IscX is a small bacterial protein associated with iron-sulfur cluster assembly, and here it is the target of an antibody Fv. Its site poses a mixed chemical problem. Greasy side chains form a surface that rewards close, water-excluding contact, but arginines lie on one side of it and a strongly acidic stretch on the other. A binder must bury the first while answering the charges of the others.

No binding has been measured for anything described here: the structures and the effects are all computed predictions.

Target, IscX: MTRPIPHPASRFSWDNETAIVRALEAAYPRVSRFNLTPEKLEEMIRSLPGFMNGSGPPDDDIFNRLIIQWIDLDEDDDDGRWDAGA

Starting antibody, heavy chain then light chain: VH: EVQLVESGGGLVQPGGSLRLSCVASGLTVSDYAMSWVRQAPGKGLEWVSAIMNIGGRIYYSDSVKGRFTISRDSSMNTLYLQMDSLRVEDTAVYFCARTLRNDNGILGIQAGVFEYWGQGTLVTVSS VL: QSVVTQPPSVSAAPGQKVTISCSGGSFLIEYNDVSWYQQLPGTAPKLLIYDNNKRPSGIPDRFSGSKSGTSATLDITGLQTGDEADYYCGTSEGGGNLGVFGGGTKLTVL

Predicted complex (target, then binder):
Amino acid sequence: MTRPIPHPASRFSWDNETAIVRALEAAYPRVSRFNLTPEKLEEMIRSLPGFMNGSGPPDDDIFNRLIIQWIDLDEDDDDGRWDAGA
Amino acid sequence: EVQLVESGGGLVQPGGSLRLSCVASGLTVSDYAMSWVRQAPGKGLEWVSAIMNIGGRIYYSDSVKGRFTISRDSSMNTLYLQMDSLRVEDTAVYFCARTLRNDNGILGIQAGVFEYWGQGTLVTVSS
Amino acid sequence: QSVVTQPPSVSAAPGQKVTISCSGGSFLIEYNDVSWYQQLPGTAPKLLIYDNNKRPSGIPDRFSGSKSGTSATLDITGLQTGDEADYYCGTSEGGGNLGVFGGGTKLTVL
């Protein structure tokens, strides 16, 4: 029995916050995480490759959760390690 | 009325240390992203360090990483900058700044926008 | 680290208009909001413009900001001798670099 090889691009929506955060980091490495409004962040998310536009955000707090997760994604960004790695 | 008052500047030798203080009134320092911004004599503005209200995260410019430590004391309503291993190029007026808080009820941080500034304290690093 | 570029000086007569530019490398100005600061001689900076084009309370509307592509501008109309100052644009970038300032523009009112 043979199956089609799945398309490698992942698809995700508002219910997969981990996928959103990974896609944001990949798409916007030079965008400041600290100067975003909810409106701009929503626009950025809806433009991500693989994001399924079909519904609005699930609640008003999602953008705060996403920003904190995006900040925390780089948890091994150690200031002391930066100095040692130079 | 918001006021930020820096102190602790002075003359120090290369390799020395200083601790700057910024006493706030009219705001609670832990409610805001707070920054240090410096200006060398006759030069432009340079961001140094920030401490965030969300998550308590701390950031440094590359020029000071590993030498400077930002902190705050909520009981004294004071922001600090501990400066170690000082260099001649650290000579500057050091400003304390409170960032703009966009209070839309969902996401209110604009940590790169400096709304209120103190008058600065001069640090001179020379032999 | 990314560089934000401003002209080193501009000048105009009282009552006239001046435009100060602020330009950055790829994605810096395009994706990140721009703020503008006035520094009068011997004083701390003062926020004039945030979010590209918004004025804090107490800033007169003869100060205005705009952004297009990788460039932002500060327009000052009805120039007064008290506007003679250094002007800085500021933005942020990824990787926790929260303050990226231009080199400053000295405005002379002739």

Residues are numbered sequentially along each chain, not by an antibody scheme. In the starting model, the third heavy-chain loop (CDR-H3) lies along target residues Phe34 and Asn35, with heavy-chain Ile106 against target Pro38 and Phe63. Heavy-chain Arg57, in CDR-H2, forms a salt bridge with target Asp72. On the light chain, Glu93 pairs with target Arg30 and Asp33 with target Lys40.

### Isoleucine in place of heavy-chain Leu107

This variant leaves predicted binding about unchanged from the starting design, which remains the reference. Leu107, in CDR-H3, makes only slight contact with target Asn64 and Ile67. Ile107 gains a backbone hydrogen bond to Asn64, and the modelled pose shifts. Neighbouring Ile109 now packs against target Leu36 and Ile67, but the light chain loses its contacts from Ser2 and Glu93 to target Arg30. The two side chains are similar in size and greasiness, and the gains and losses may roughly cancel.

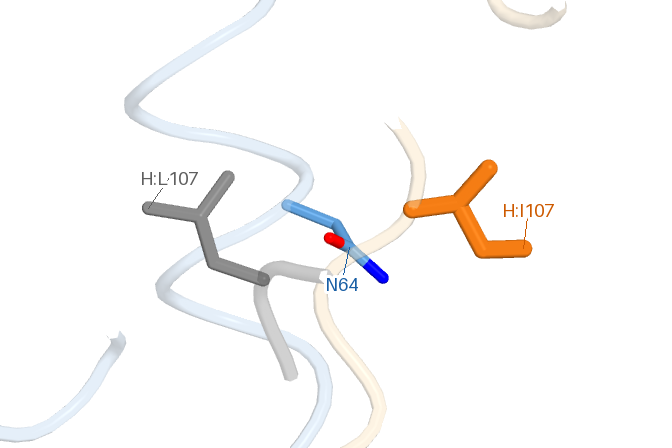
Isoleucine in place of heavy-chain Leu107, with the old binder laid onto the new pose; the old side chain is gray, the new one orange and target Asn64 blue. Only one of the repeated predictions is pictured each time, with dashes for its possible hydrogen bonds; only those that persist from model to model count as bonds in the text.

### Phenylalanine in place of heavy-chain Ile109

Predicted binding is greatly improved, and Phe109 is carried forward in the best design so far. Ile109, also in CDR-H3, only grazes target Phe34 and Asn35. Its replacement packs firmly against Phe34, and heavy-chain Leu107 now packs there too. A likely reason is that a large aromatic side chain covers more of the greasy, aromatic Phe34 than isoleucine does.

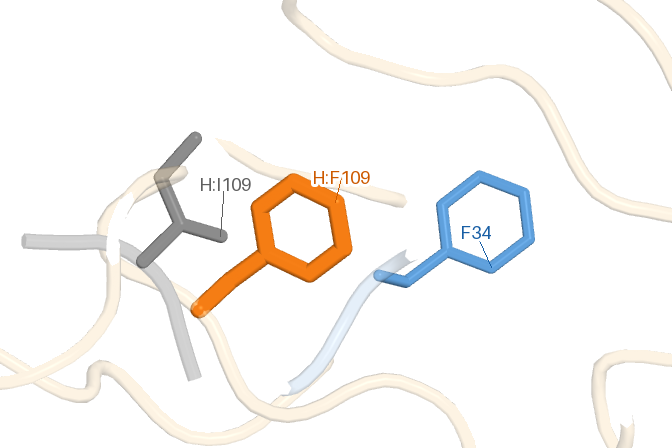
Phenylalanine in place of heavy-chain Ile109, beside target Phe34.

### Asparagine in place of heavy-chain Gly105

The predicted effect is again strongly positive, so Asn105 joins Phe109 in the best design so far. Gly105, in CDR-H3, has no side chain and lies only lightly against target Leu36 and Thr37. Asn105 packs on target Asn35, a polar partner for a polar side chain. Elsewhere, the side chain of heavy-chain Lys65 gains a hydrogen bond to the backbone of target Gly80. The gain may come from filling space that glycine leaves empty, though the contribution of the Lys65 contact cannot be separated here.

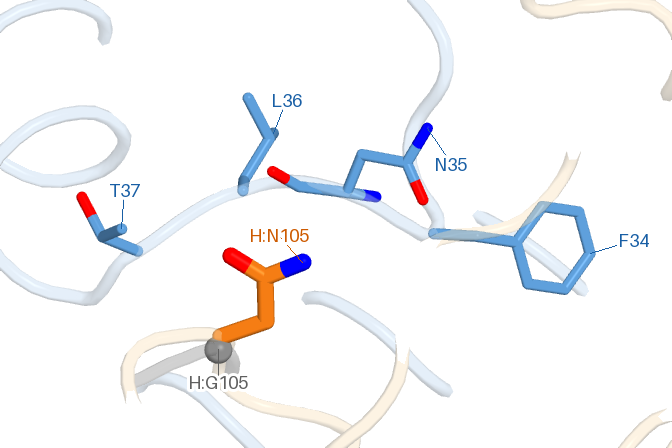
Asparagine in place of heavy-chain Gly105, with target Phe34, Asn35, Leu36 and Thr37.

### Glutamate in place of heavy-chain Ala111

Here predicted binding is reduced, and alanine stays. Ala111, towards the end of CDR-H3, packs on target Phe34 and makes a backbone hydrogen bond to target Asn35. Glu111 keeps both contacts, and light-chain Ser2 even gains a hydrogen bond to target Arg30, while the Lys65 bond to Gly80 disappears. The listed contacts therefore do not clearly explain the loss. One plausible cause is the cost of placing a larger, charged side chain against greasy Phe34.

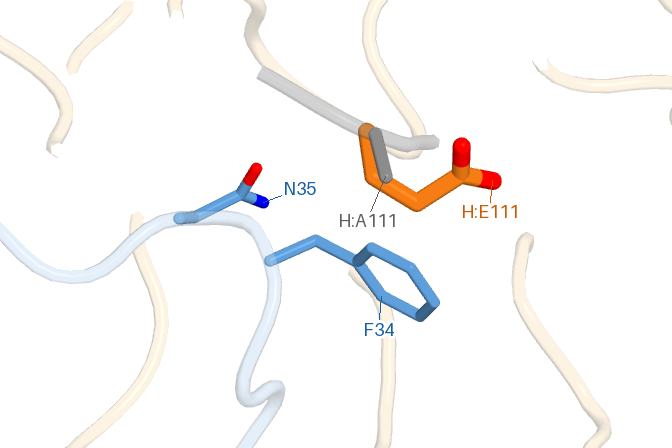
Glutamate in place of heavy-chain Ala111, with target Phe34 and Asn35.

### Threonine in place of heavy-chain Ile58

Predicted binding stays about level with the best design so far, which is kept. Ile58, in CDR-H2, has only loose contact with target Trp82, Asp83 and Ala86, and Thr58 has no steady contact at all. Heavy-chain Tyr59 gains packing on target Ile71, while the Lys65 hydrogen bond is lost. Little seems to depend on this side chain, probably because it contributed so little to begin with.

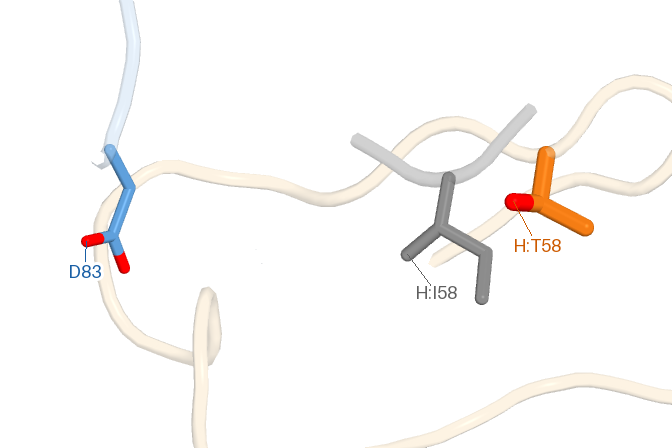
Threonine in place of heavy-chain Ile58, near target Asp83.

### Valine in place of heavy-chain Phe109

The predicted effect is close to nil, so Phe109 is retained. This is informative, because valine gives up the firm packing on target Phe34 and only brushes Phe34 and Asn35. Heavy-chain Gln110 also loses its packing on Asn35, and the Lys65 bond goes. In exchange, Asn105 packs on target Leu36 and Tyr59 on target Glu75. These new contacts may compensate. With Asn105 present, the aromatic ring at position 109 looks less essential than its arrival suggested.

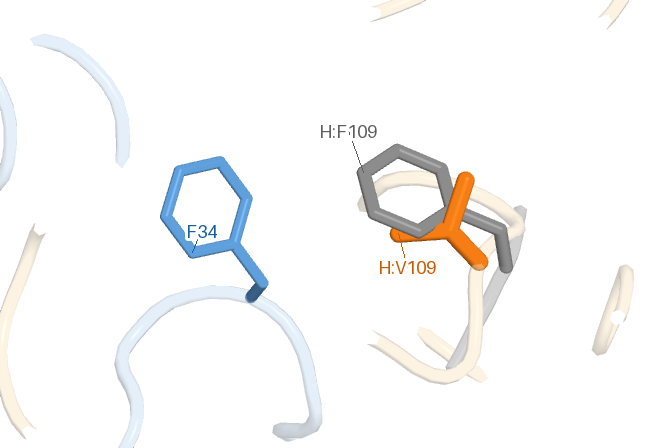
Valine in place of heavy-chain Phe109, beside target Phe34.

### Tyrosine in place of heavy-chain Asn105

This variant comes out about equal to the best design so far, and asparagine remains. Tyr105 reaches further than Asn105, packing on target Leu36 and Thr37 as well as Asn35. Against that, Phe109 loses its packing on Phe34, Gln110 its packing on Asn35, and Lys65 its hydrogen bond. The larger ring probably buys its own contacts at the expense of its neighbours'.

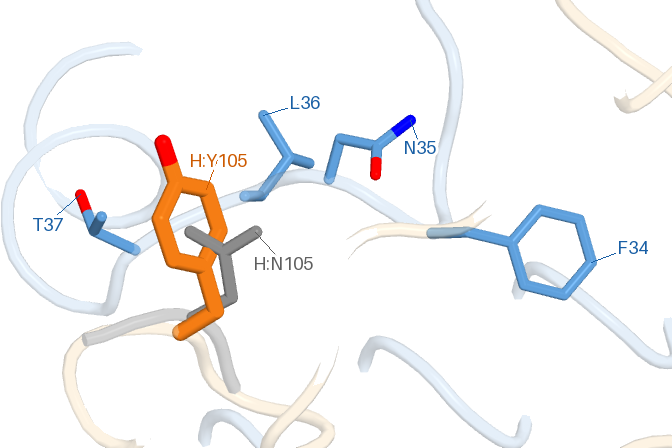
Tyrosine in place of heavy-chain Asn105, with target Phe34, Asn35, Leu36 and Thr37.

### Histidine in place of heavy-chain Ile106

A large drop in predicted binding follows this replacement, and Ile106 stays. In the best design so far, this CDR-H3 residue is buried among target Leu36, Thr37, Pro38, Leu41, Phe63, Asn64 and Ile67, and its backbone pairs with that of Leu36. His106 keeps no steady contact with the target. The pose shifts, and Leu107 moves onto Pro38 and Phe63 but leaves Phe34. The likely reason is that histidine, being more polar, is a poor substitute for isoleucine in a mostly greasy pocket.

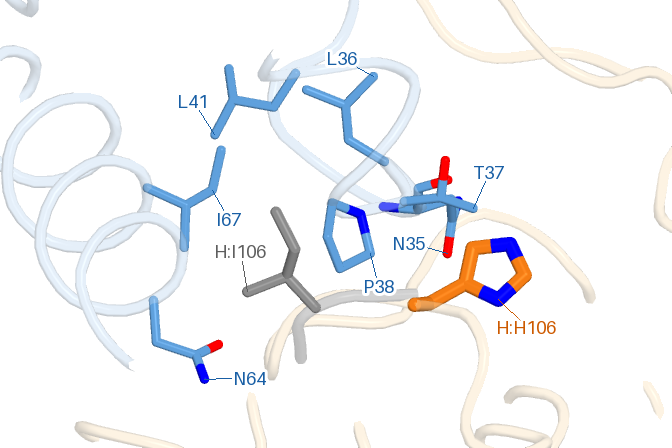
Histidine in place of heavy-chain Ile106, with target Asn35, Leu36, Thr37, Pro38, Leu41, Asn64 and Ile67.

### Lysine in place of light-chain Tyr31

Predicted binding is essentially unchanged, and the tyrosine is kept. Tyr31, in the first light-chain loop (CDR-L1), packs on target Val31, whereas Lys31 makes only faint contact with it. The heavy-chain Lys65 bond is lost as well. The tyrosine's packing on one small side chain is apparently worth little in the model.

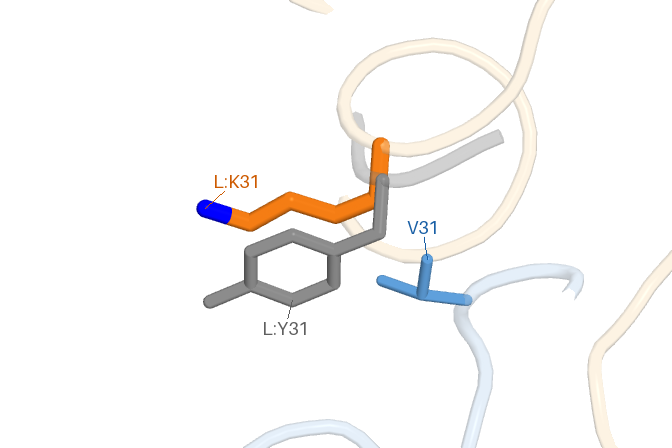
Lysine in place of light-chain Tyr31, beside target Val31.

### Valine in place of heavy-chain Arg57

This replacement has a negative predicted effect, and Arg57 stays in the best design so far. Arg57, in CDR-H2, forms a salt bridge with target Asp72. Val57 cannot, and has only slight contact with target Glu75. The backbone hydrogen bond from light-chain Gly94 to target Arg33 and the Lys65 bond also vanish. Losing a positive charge beside an acidic stretch is the simplest explanation, though the light-chain change may contribute.

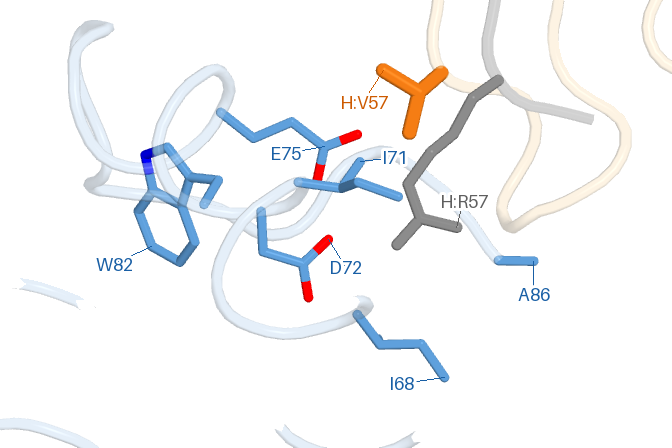
Valine in place of heavy-chain Arg57, with target Ile68, Ile71, Asp72, Glu75, Trp82 and Ala86.

### Threonine in place of heavy-chain Asn104

The model predicts no real change, and Asn104 is retained. Both side chains, at this CDR-H3 position, touch target Thr37 and Pro38 only lightly. Apart from the loss of the Lys65 hydrogen bond, the listed contacts are the same. Exchanging one small polar residue for another at the margin appears to matter little.

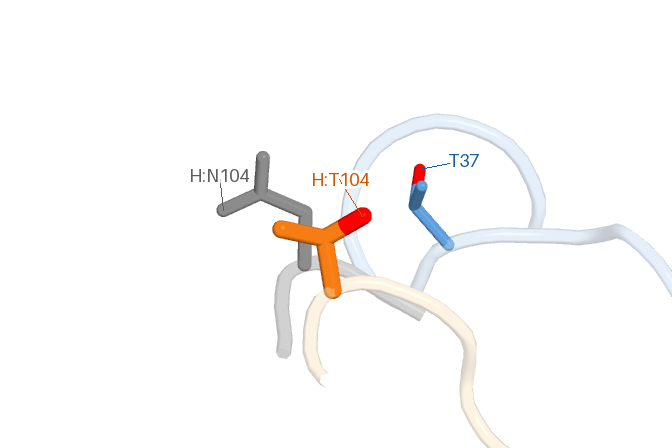
Threonine in place of heavy-chain Asn104, near target Thr37.

### Serine in place of heavy-chain Gly56

Predicted binding holds steady, with no reason to replace the best design so far. Gly56, in CDR-H2, lies loosely near target Ala86, and Ser56 makes no steady contact. The Lys65 bond is lost again. The added side chain is small and finds no partner, which fits the flat result.

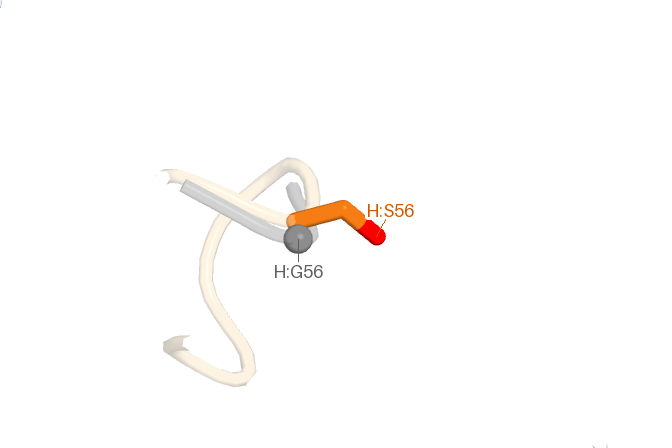
Serine in place of heavy-chain Gly56, where no target residue is close enough to be drawn.

### Isoleucine in place of light-chain Asn97

This variant is predicted to bind about as well as the best design so far, which stands. Asn97, in CDR-L3, barely meets target Arg81, and Ile97 has no steady contact. The pose shifts and the Lys65 bond is lost, yet the prediction hardly moves. A greasy side chain gains little where it has nothing greasy to cover.

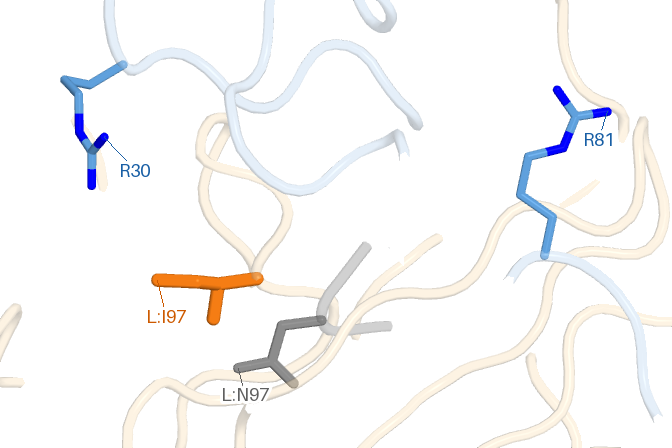
Isoleucine in place of light-chain Asn97, with target Arg30 and Arg81.

### Phenylalanine in place of heavy-chain Ile58

No meaningful change is predicted, and Ile58 stays. Like threonine at this position, Phe58 makes no steady contact with the target, despite its size. The pose shifts, and the Lys65 hydrogen bond is absent. Extra aromatic surface probably helps only where it can be buried.

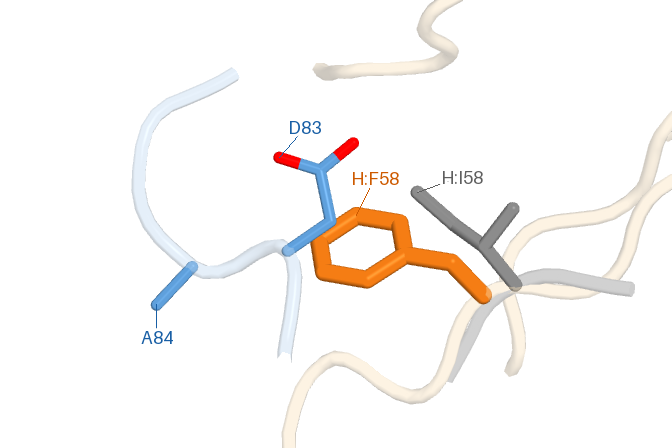
Phenylalanine in place of heavy-chain Ile58, with target Asp83 and Ala84.

### Aspartate in place of heavy-chain Gly56

Predicted binding is once more about the same, and glycine is kept. Asp56, like Ser56, has no steady contact with the target, and the Lys65 bond is lost. A negative charge might seem unwelcome near an acidic target segment, but the model shows no clear penalty, perhaps because the side chain engages nothing.

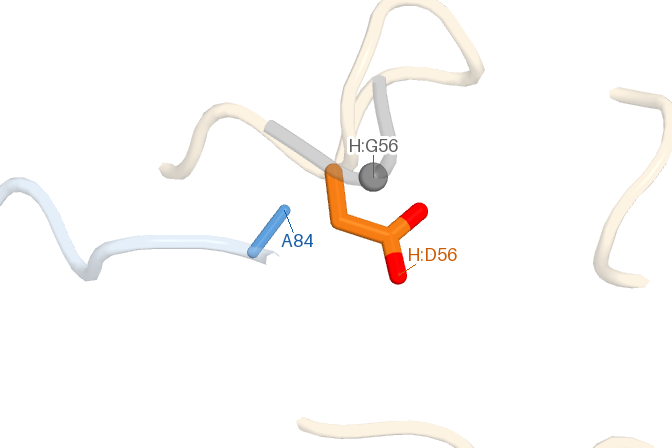
Aspartate in place of heavy-chain Gly56, near target Ala84.

### Phenylalanine in place of heavy-chain Tyr59

The replacement is predicted to be neutral, so Tyr59 remains. Tyr59, in CDR-H2, packs on target Phe34. Phe59 does the same and adds packing on target Ile71, while the pose shifts and the Lys65 bond is lost. Since both residues offer an aromatic ring, the tyrosine's hydroxyl seems to contribute little.

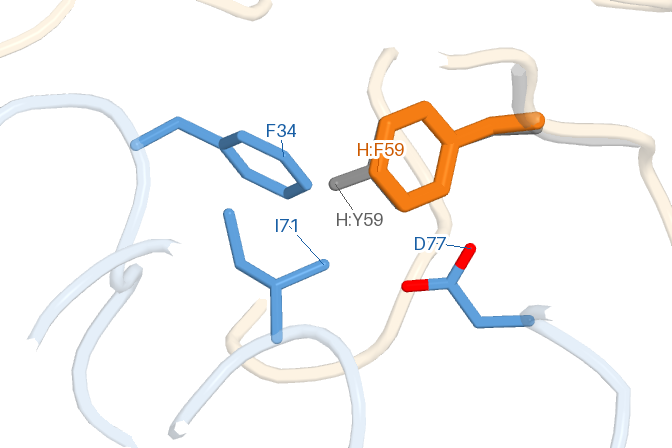
Phenylalanine in place of heavy-chain Tyr59, with the old binder laid onto the new pose and target Phe34, Ile71 and Asp77 drawn.

### Tyrosine in place of light-chain Phe27

Predicted binding is unaltered in any meaningful way, and Phe27 is kept. Both Phe27 and Tyr27, in CDR-L1, pack on target Arg30. Only the Lys65 bond is lost. The shared aromatic ring probably supplies what matters here.

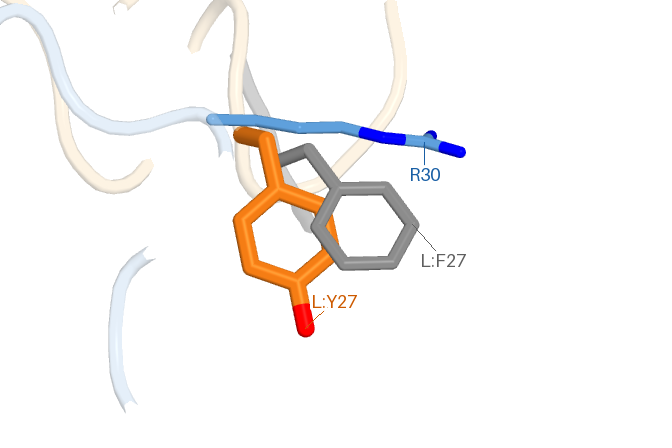
Tyrosine in place of light-chain Phe27, beside target Arg30.

### The best design and what the target wants

The best design overall is the starting antibody with Phe109 and Asn105 in its heavy chain. Its predicted binding is far better than the start's.

Final antibody, heavy chain then light chain: VH: EVQLVESGGGLVQPGGSLRLSCVASGLTVSDYAMSWVRQAPGKGLEWVSAIMNIGGRIYYSDSVKGRFTISRDSSMNTLYLQMDSLRVEDTAVYFCARTLRNDNNILGFQAGVFEYWGQGTLVTVSS VL: QSVVTQPPSVSAAPGQKVTISCSGGSFLIEYNDVSWYQQLPGTAPKLLIYDNNKRPSGIPDRFSGSKSGTSATLDITGLQTGDEADYYCGTSEGGGNLGVFGGGTKLTVL

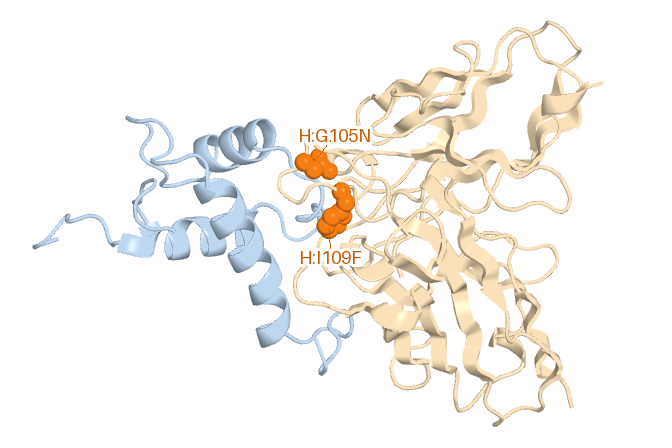
The whole final complex, with the target pale blue, the binder pale orange and the side chains that differ from the start shown as orange spheres.

The predictions favor a binder whose CDR-H3 fills the greasy part of IscX. Heavy-chain position 106 matters most clearly: it calls for a greasy side chain such as isoleucine, and histidine is to be avoided. Position 105 favors a real side chain over glycine, with asparagine and tyrosine about equal. At 109, phenylalanine helps greatly when it replaces isoleucine in the starting design, but valine does as well once Asn105 is present, so the need for an aromatic there is uncertain. Position 111 suits small alanine better than glutamate.

In CDR-H2, position 57 favors arginine, which can answer the acidic Asp72; valine gives that up. Position 59 accepts either tyrosine or phenylalanine against Phe34.

The light chain's Glu93 meets Arg30 with the opposite charge, a sensible pairing to preserve, although it is never tested alone. Light-chain positions 27, 31 and 97 tolerate the replacements tried, as do heavy-chain positions 56, 58 and 104. The Lys65 hydrogen bond is a poor guide, since it vanishes in many variants whose predicted binding does not change. Effort is better spent on buried greasy contacts and matched charges than on the loosely touching edge.